Interviewer: What surface of the target does this binder cover?

Designer: An exposed strand edge and the neighbouring helix of an Lrp/AsnC family transcriptional regulator from Actinomycetota. The 89-residue minibinder pairs a strand with that edge and lays its third helix alongside. All structures and outcomes here are inferred by computation, not measured.

Interviewer: The target sequence is: MSMPVAELDATDRQILDLLIEDGRRSVREIADLVGLSPSPVRRRIERLENQGVIVGYTAVVDESRLGNTFEAFAELRFAGNTEVSEITASAKDIPEVIAIYTVAGDPDAIVHFKVSNLRHLHSLIDLIRRDGHVIGTKTLMVLDSWQRGTPSP

The starting binder is: SRARLRAAFDRFSADVQRVLREHAENASPDQQRRVGAIAQILLRRAASGKQGHFFVYVDLSALTDAGLDAVTRLYALFDEHQREARRLQ

Co-folded model of the target and the binder:
């Protein structure tokens, strides 16, 4: 079920740490910092990517510069014969859904949304409920948060 | 400065009251209470000066479209205020 643990040497870990800190670092800059020439650094990065240790690179965005964006968590309760995969499949097609968490106990799942207004959020939750598999919802609006690795404004 | 923080809060409070008045023009007493309760939570939080880790439960099905729009405006005002308050401290 889980991916095998990758065998990483100390140089691989140094390279990963530098890319975690700044993913736009050039091969040449990394090579200088770890005391190698660029060619072996490039090969190590390519291997880490091919092995799936590095899954991708992304921008970290201050979404307040893009307009009003609110986070919400919707707690979902499923009908007794519902498979979680049925709910997650329909929700994954909704771009405002950031993550889905299957939880033990109550609720059955938690959906993380990013939305621009509550009317839209309500319509998205209604869309998820339309399947008949979700028999109850409860919504938490996030008004402030902290997350490791996220730039502070 | 404390004077600038107080002025910012007074502006936020005035804006919240404007949203509530506008919503109340065509809202039932029940809807006025529901939106007002959310506004009061936000005002108390802003007045406290606290930052971080703040959630409000919202029963979305209990609000009309106008109520959802009003609460959206309240959340936008609160978010703007909290960002400004951080800059002024």

The first trial is F54I. The binder's Phe54 pairs its backbone with target Leu143 and Asp144 and rests against Leu143. Which way would binding move?

Designer: Probably nowhere; the prediction stays flat. Isoleucine keeps the Leu143 contacts, which may suffice, although the Asp144 bond goes and binder Tyr75 leaves target Leu118. The start remains the running best.

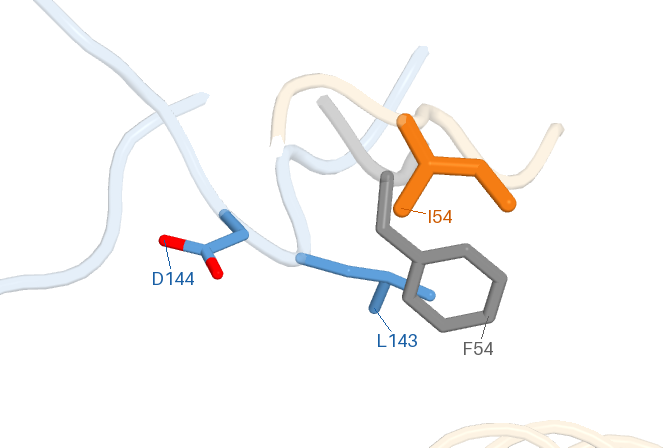
F54I is shown with the old side chain gray, the new one orange, and target Leu143 and Asp144 blue. Only one of the repeated predictions is pictured each time, with dashes for its possible hydrogen bonds; a bond that most other predictions lack is treated as absent in the text.

Interviewer: In the binder's third helix, Asp65 touches target Arg119, while Thr72 touches target Asn117 and hydrogen-bonds to Leu118's backbone. How do you rate D65Y+T72N?

Designer: Harmful, by prediction. The variant has no reliable placement, and this trial alone cannot separate the swaps.

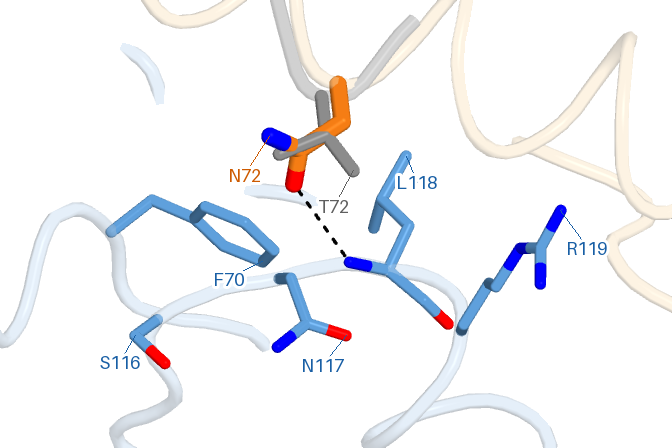
T72N is shown near target Asn117 and Leu118.

Interviewer: Does D65Y alone, beside target Arg119, leave binding intact?

Designer: Yes, predicted binding is essentially untouched. Tyrosine still lies against Arg119, which suggests the previous loss involves T72N.

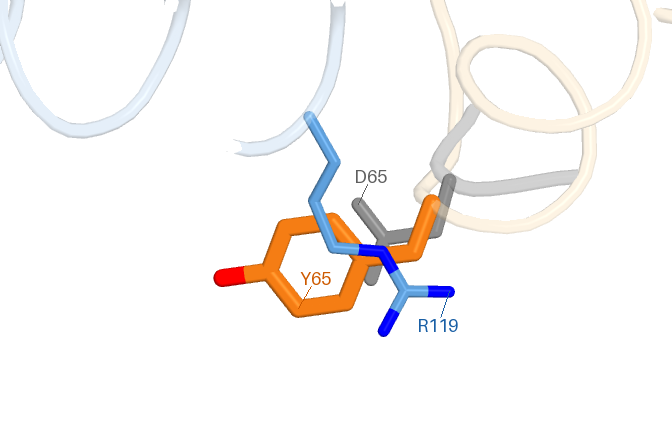
D65Y is shown beside target Arg119.

Interviewer: The binder's loop residue Leu60 sits among target Leu118, Leu121, His122 and Thr139, and its helical Ala76 grazes target Asn68 and Phe70. Where would L60F+A76E move binding?

Designer: Downward, the prediction says, with no dependable bound structure. Phenylalanine might crowd the leucine's pocket, but either swap could be responsible.

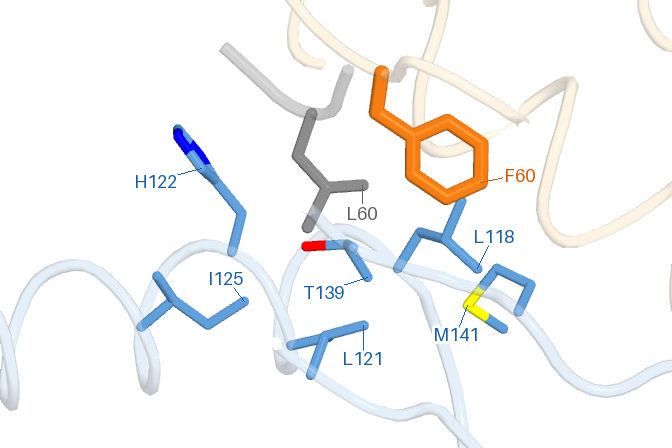
L60F, overlaid on the earlier design's pose, is shown among target Leu118, Leu121, His122 and Thr139.

Interviewer: Rate T72M, which replaces the threonine bonded to target Leu118's backbone.

Designer: It is expected to hurt, and the binder's position becomes uncertain. Methionine is longer and has no hydroxyl, so it plausibly sacrifices both fit and hydrogen bond.

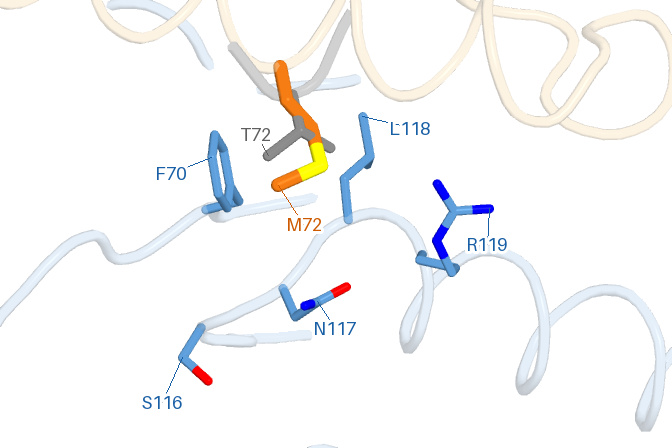
T72M is shown near target Phe70, Asn117 and Leu118.

Interviewer: The binder's helical Asp69 forms a salt bridge with target Arg119. Does D69N leave binding intact?

Designer: No, it impairs predicted binding, and no trustworthy arrangement emerges. Asparagine is similar in size but neutral, so the charge probably matters.

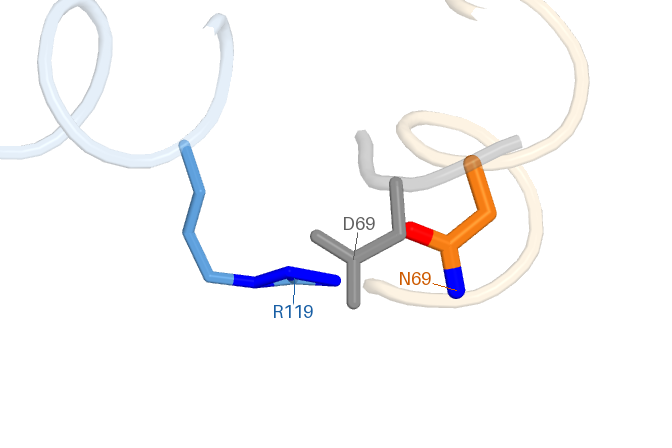
D69N is shown beside target Arg119.

Interviewer: Just before the binder's strand, His53 shares a backbone hydrogen bond with target Asp144. If the running best acquires H53P, which way does binding go?

Designer: Sharply upward in the prediction, making this the running best. Proline gives up that bond and leans on target Ser145. Binder Thr72 gains contact with target Phe70, while binder Phe55 loosens from target Val142. Proline's ring may hold the loop in a shape suited to strand pairing.

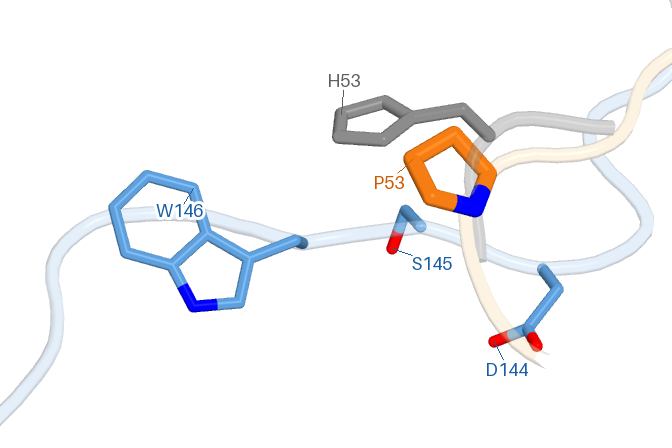
H53P is shown with target Asp144, Ser145 and Trp146.

Interviewer: With that proline carried forward, binder Asp69 still bridges to target Arg119. How does D69N rate now?

Designer: Harmful again, as modelled. Asparagine only brushes Arg119, supporting the idea that the charge holds this contact.

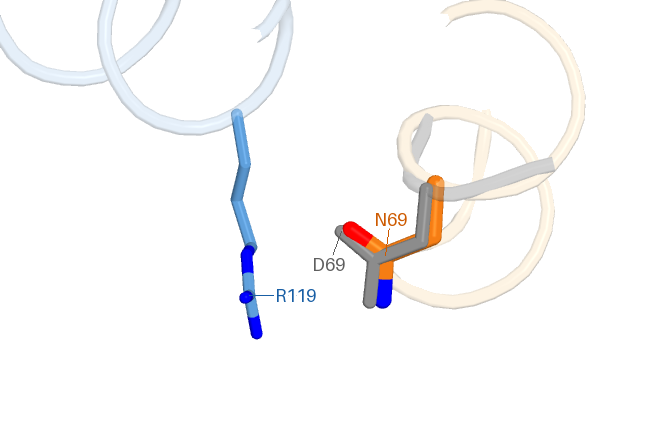
D69N is shown with target Arg119.

Interviewer: Does binding survive F54E, replacing the ring that rests on target Leu143?

Designer: Yes, with essentially no computed change. Glutamate touches Leu143 and keeps the backbone bonds to it and Asp144, so the pairing seems to matter more than the side chain.

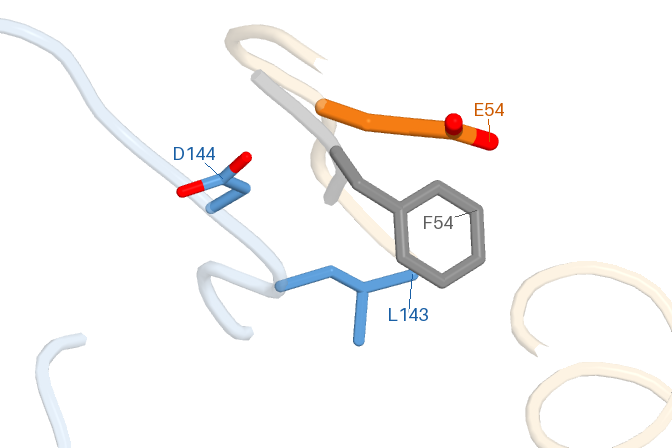
F54E is shown with target Leu143 and Asp144.

Interviewer: Suppose the running best takes F54W+D65H, at the positions touching target Leu143 and Arg119 respectively. Where does binding move?

Designer: It is expected to stay level. Both contacts and the strand pairing persist, suggesting room for different side chains at each site.

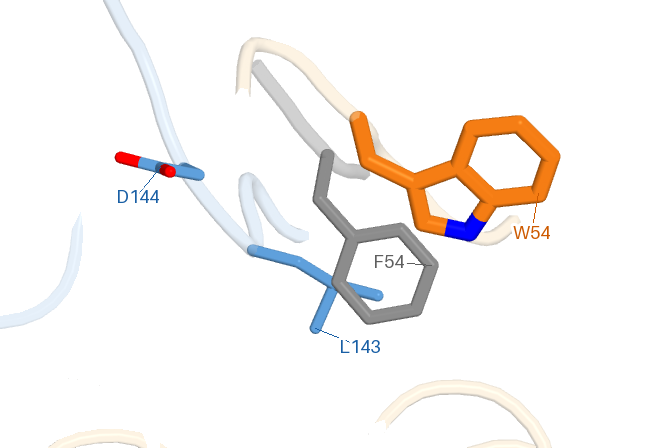
F54W is shown beside target Leu143 and Asp144.

Interviewer: The binder's helical Tyr75 nestles against target Phe70, Leu118, Met141 and Leu143. Rate Y75F.

Designer: Beneficial, by prediction, and it joins the running best. Phenylalanine keeps the same neighbours. They are all nonpolar, so removing the hydroxyl probably spares the cost of burying a polar group.

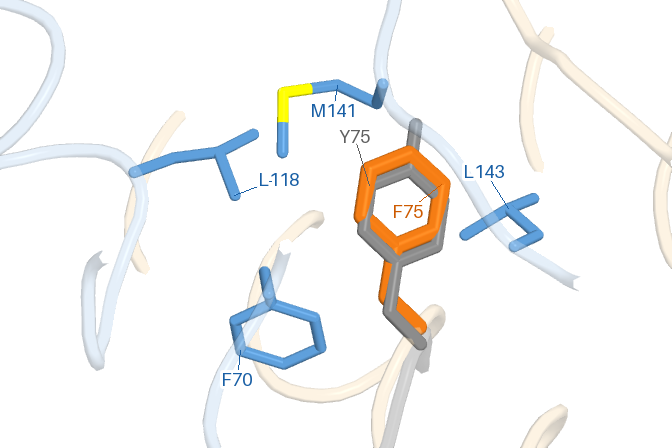
Y75F is shown among target Phe70, Leu118, Met141 and Leu143.

Interviewer: On the binder's strand, Phe55 now only skims target Met141 and Val142. Does F55Y leave binding intact?

Designer: Yes, modelled binding is about the same. Tyrosine settles against target Leu140 and Val142, but that brings no evident advantage, and the swap is not kept.

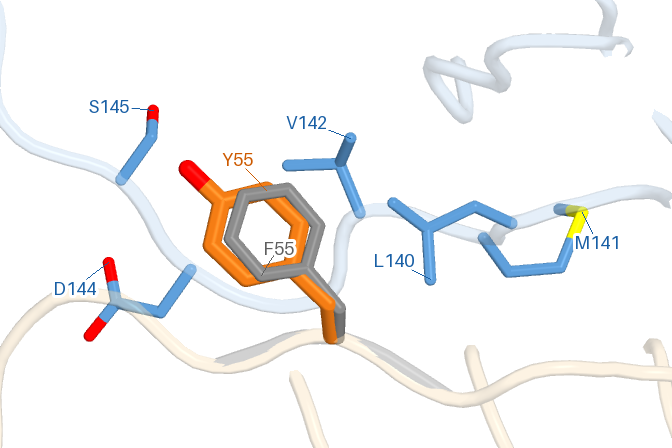
F55Y is shown near target Leu140, Met141 and Val142.

Interviewer: The binder's loop residue Ser61 hardly reaches target His122, and its helical Asp79 has no consistent partner. Which way would S61D+D79K take binding?

Designer: Upward, according to the prediction, and both enter the running best. Asp61 hydrogen-bonds to target His122 and forms a salt bridge with Arg129, though it also nears the target's like-charged Asp126. Lys79 bonds to target Thr69's backbone and lies against Phe70. Either set of contacts could explain the gain, since neither swap is tested alone.

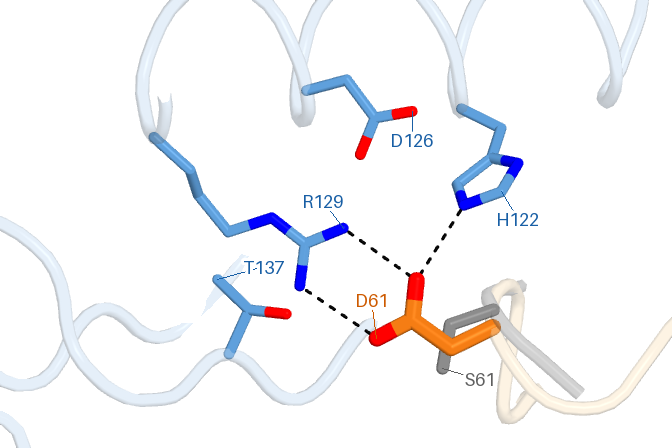
S61D is shown with target His122, Asp126 and Arg129.

Interviewer: Binder Phe54 still rests on target Leu143, and binder Asp65 now has a salt bridge with target Arg119. Rate F54W+D65W.

Designer: Neutral, as computed. Trp54 stays paired but shifts its ring to target Asp144, Ser145 and Trp146, while Trp65 touches Arg119 without the bridge. Binder Arg45 gains a salt bridge with Asp144, and binder Gly52 and Pro53 lose their holds on Asp144 and Ser145. Gains and losses may cancel.

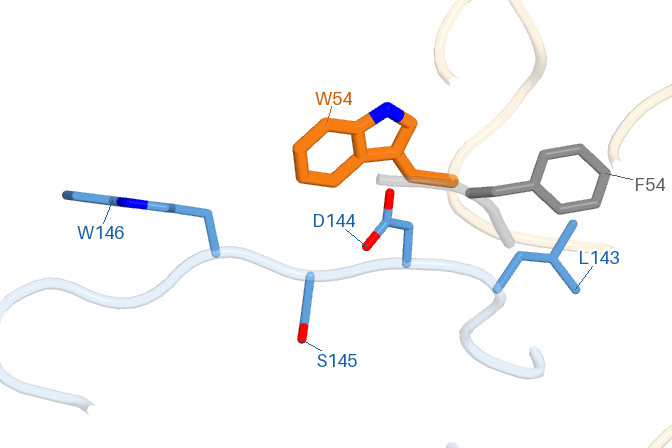
F54W is shown with target Leu143, Asp144, Ser145 and Trp146.

Interviewer: Just past the strand, binder Val58 pairs with target Thr139 and touches Met141. Binder Thr72 meets target Phe70, Asn117 and Leu118's backbone. Does V58Y+T72Y leave binding intact?

Designer: No, predicted binding falls steeply. Tyr58 keeps the valine's contacts, while Tyr72 touches Phe70 and Leu118 without the hydrogen bond. Binder Leu60 and Leu68 both lose target Leu118, and Leu68 also loses target Arg119. Added bulk may pry the helix away, though neither swap is isolated.

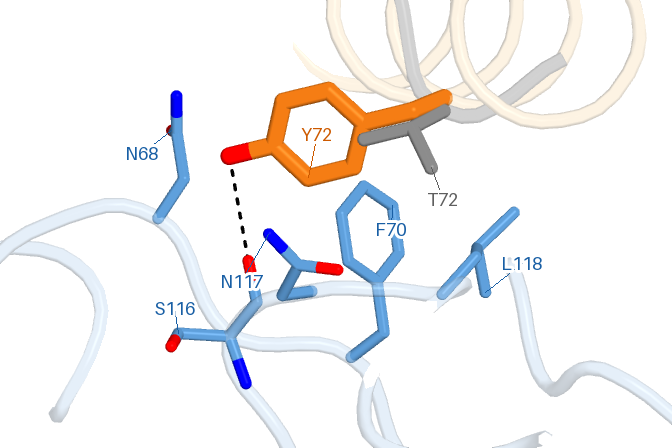
T72Y is shown near target Phe70, Asn117 and Leu118.

Interviewer: The binder's strand residue Tyr57 lies against target Lys138. Where would Y57E send binding?

Designer: Nowhere much, in the prediction. Glutamate touches target Lys138 and Leu140, but no salt bridge appears, which may be why the opposite charge adds nothing.

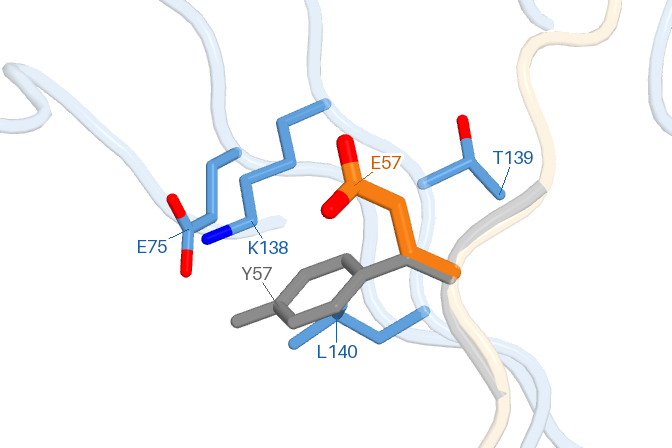
Y57E is shown near target Lys138 and Leu140.

Interviewer: Rate D65Y+T72K, replacing the aspartate bridged to target Arg119 and the threonine bonded to target Leu118.

Designer: Very harmful, by prediction. Tyr65 still touches Arg119 but has no bridge, and Lys72 retains only target Phe70. Binder Leu60 loses target Leu118, binder Leu68 loses target His122, and binder Asp69 loses its salt bridge. D65Y is neutral in the starting design, so the long, charged lysine is the likelier cause.

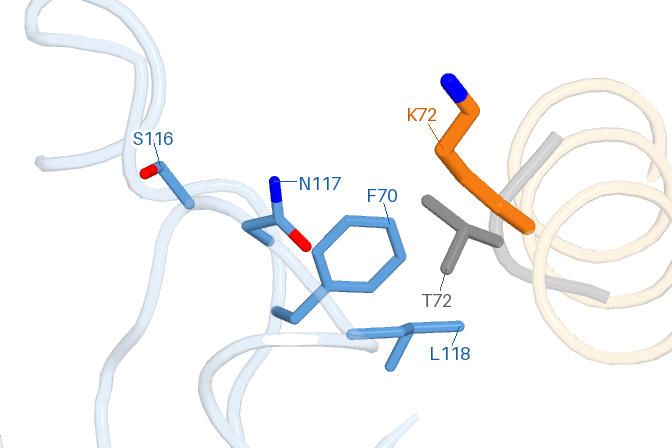
T72K is shown with target Phe70, Asn117 and Leu118.

Interviewer: Which design ranks best overall?

Designer: The one carrying H53P+S61D+Y75F+D79K, with predicted binding far better than the start's. Its sequence is: SRARLRAAFDRFSADVQRVLREHAENASPDQQRRVGAIAQILLRRAASGKQGPFFVYVDLDALTDAGLDAVTRLFALFKEHQREARRLQ

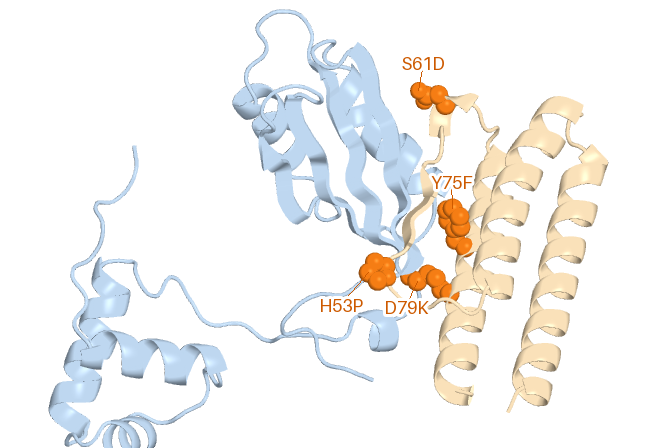
The whole final complex is shown with the target pale blue, the binder pale orange, and side chains that differ from the start as orange spheres.

Interviewer: So what does this target want from a binder?

Designer: The predictions favor backbone pairing from binder positions 54, 56 and 58 along the target's edge between Thr139 and Asp144, with proline at 53 leading in. They favor nonpolar cover for the adjacent patch: phenylalanine at 75 against target Phe70, Leu118, Met141 and Leu143, with binder Leu60 and Leu68 around target Leu118 and His122.

Around that core, they favor a small hydrogen-bonding threonine at 72 and a negative charge at 69 facing target Arg119. Binder Asp61 and Lys79 are favored together, their separate shares unknown. Binder positions 54 and 65 accept varied side chains, and 55 and 57 tolerate the swaps tried. The changes to avoid are neutralizing 69, putting a larger residue at 72 and, less certainly, enlarging 60.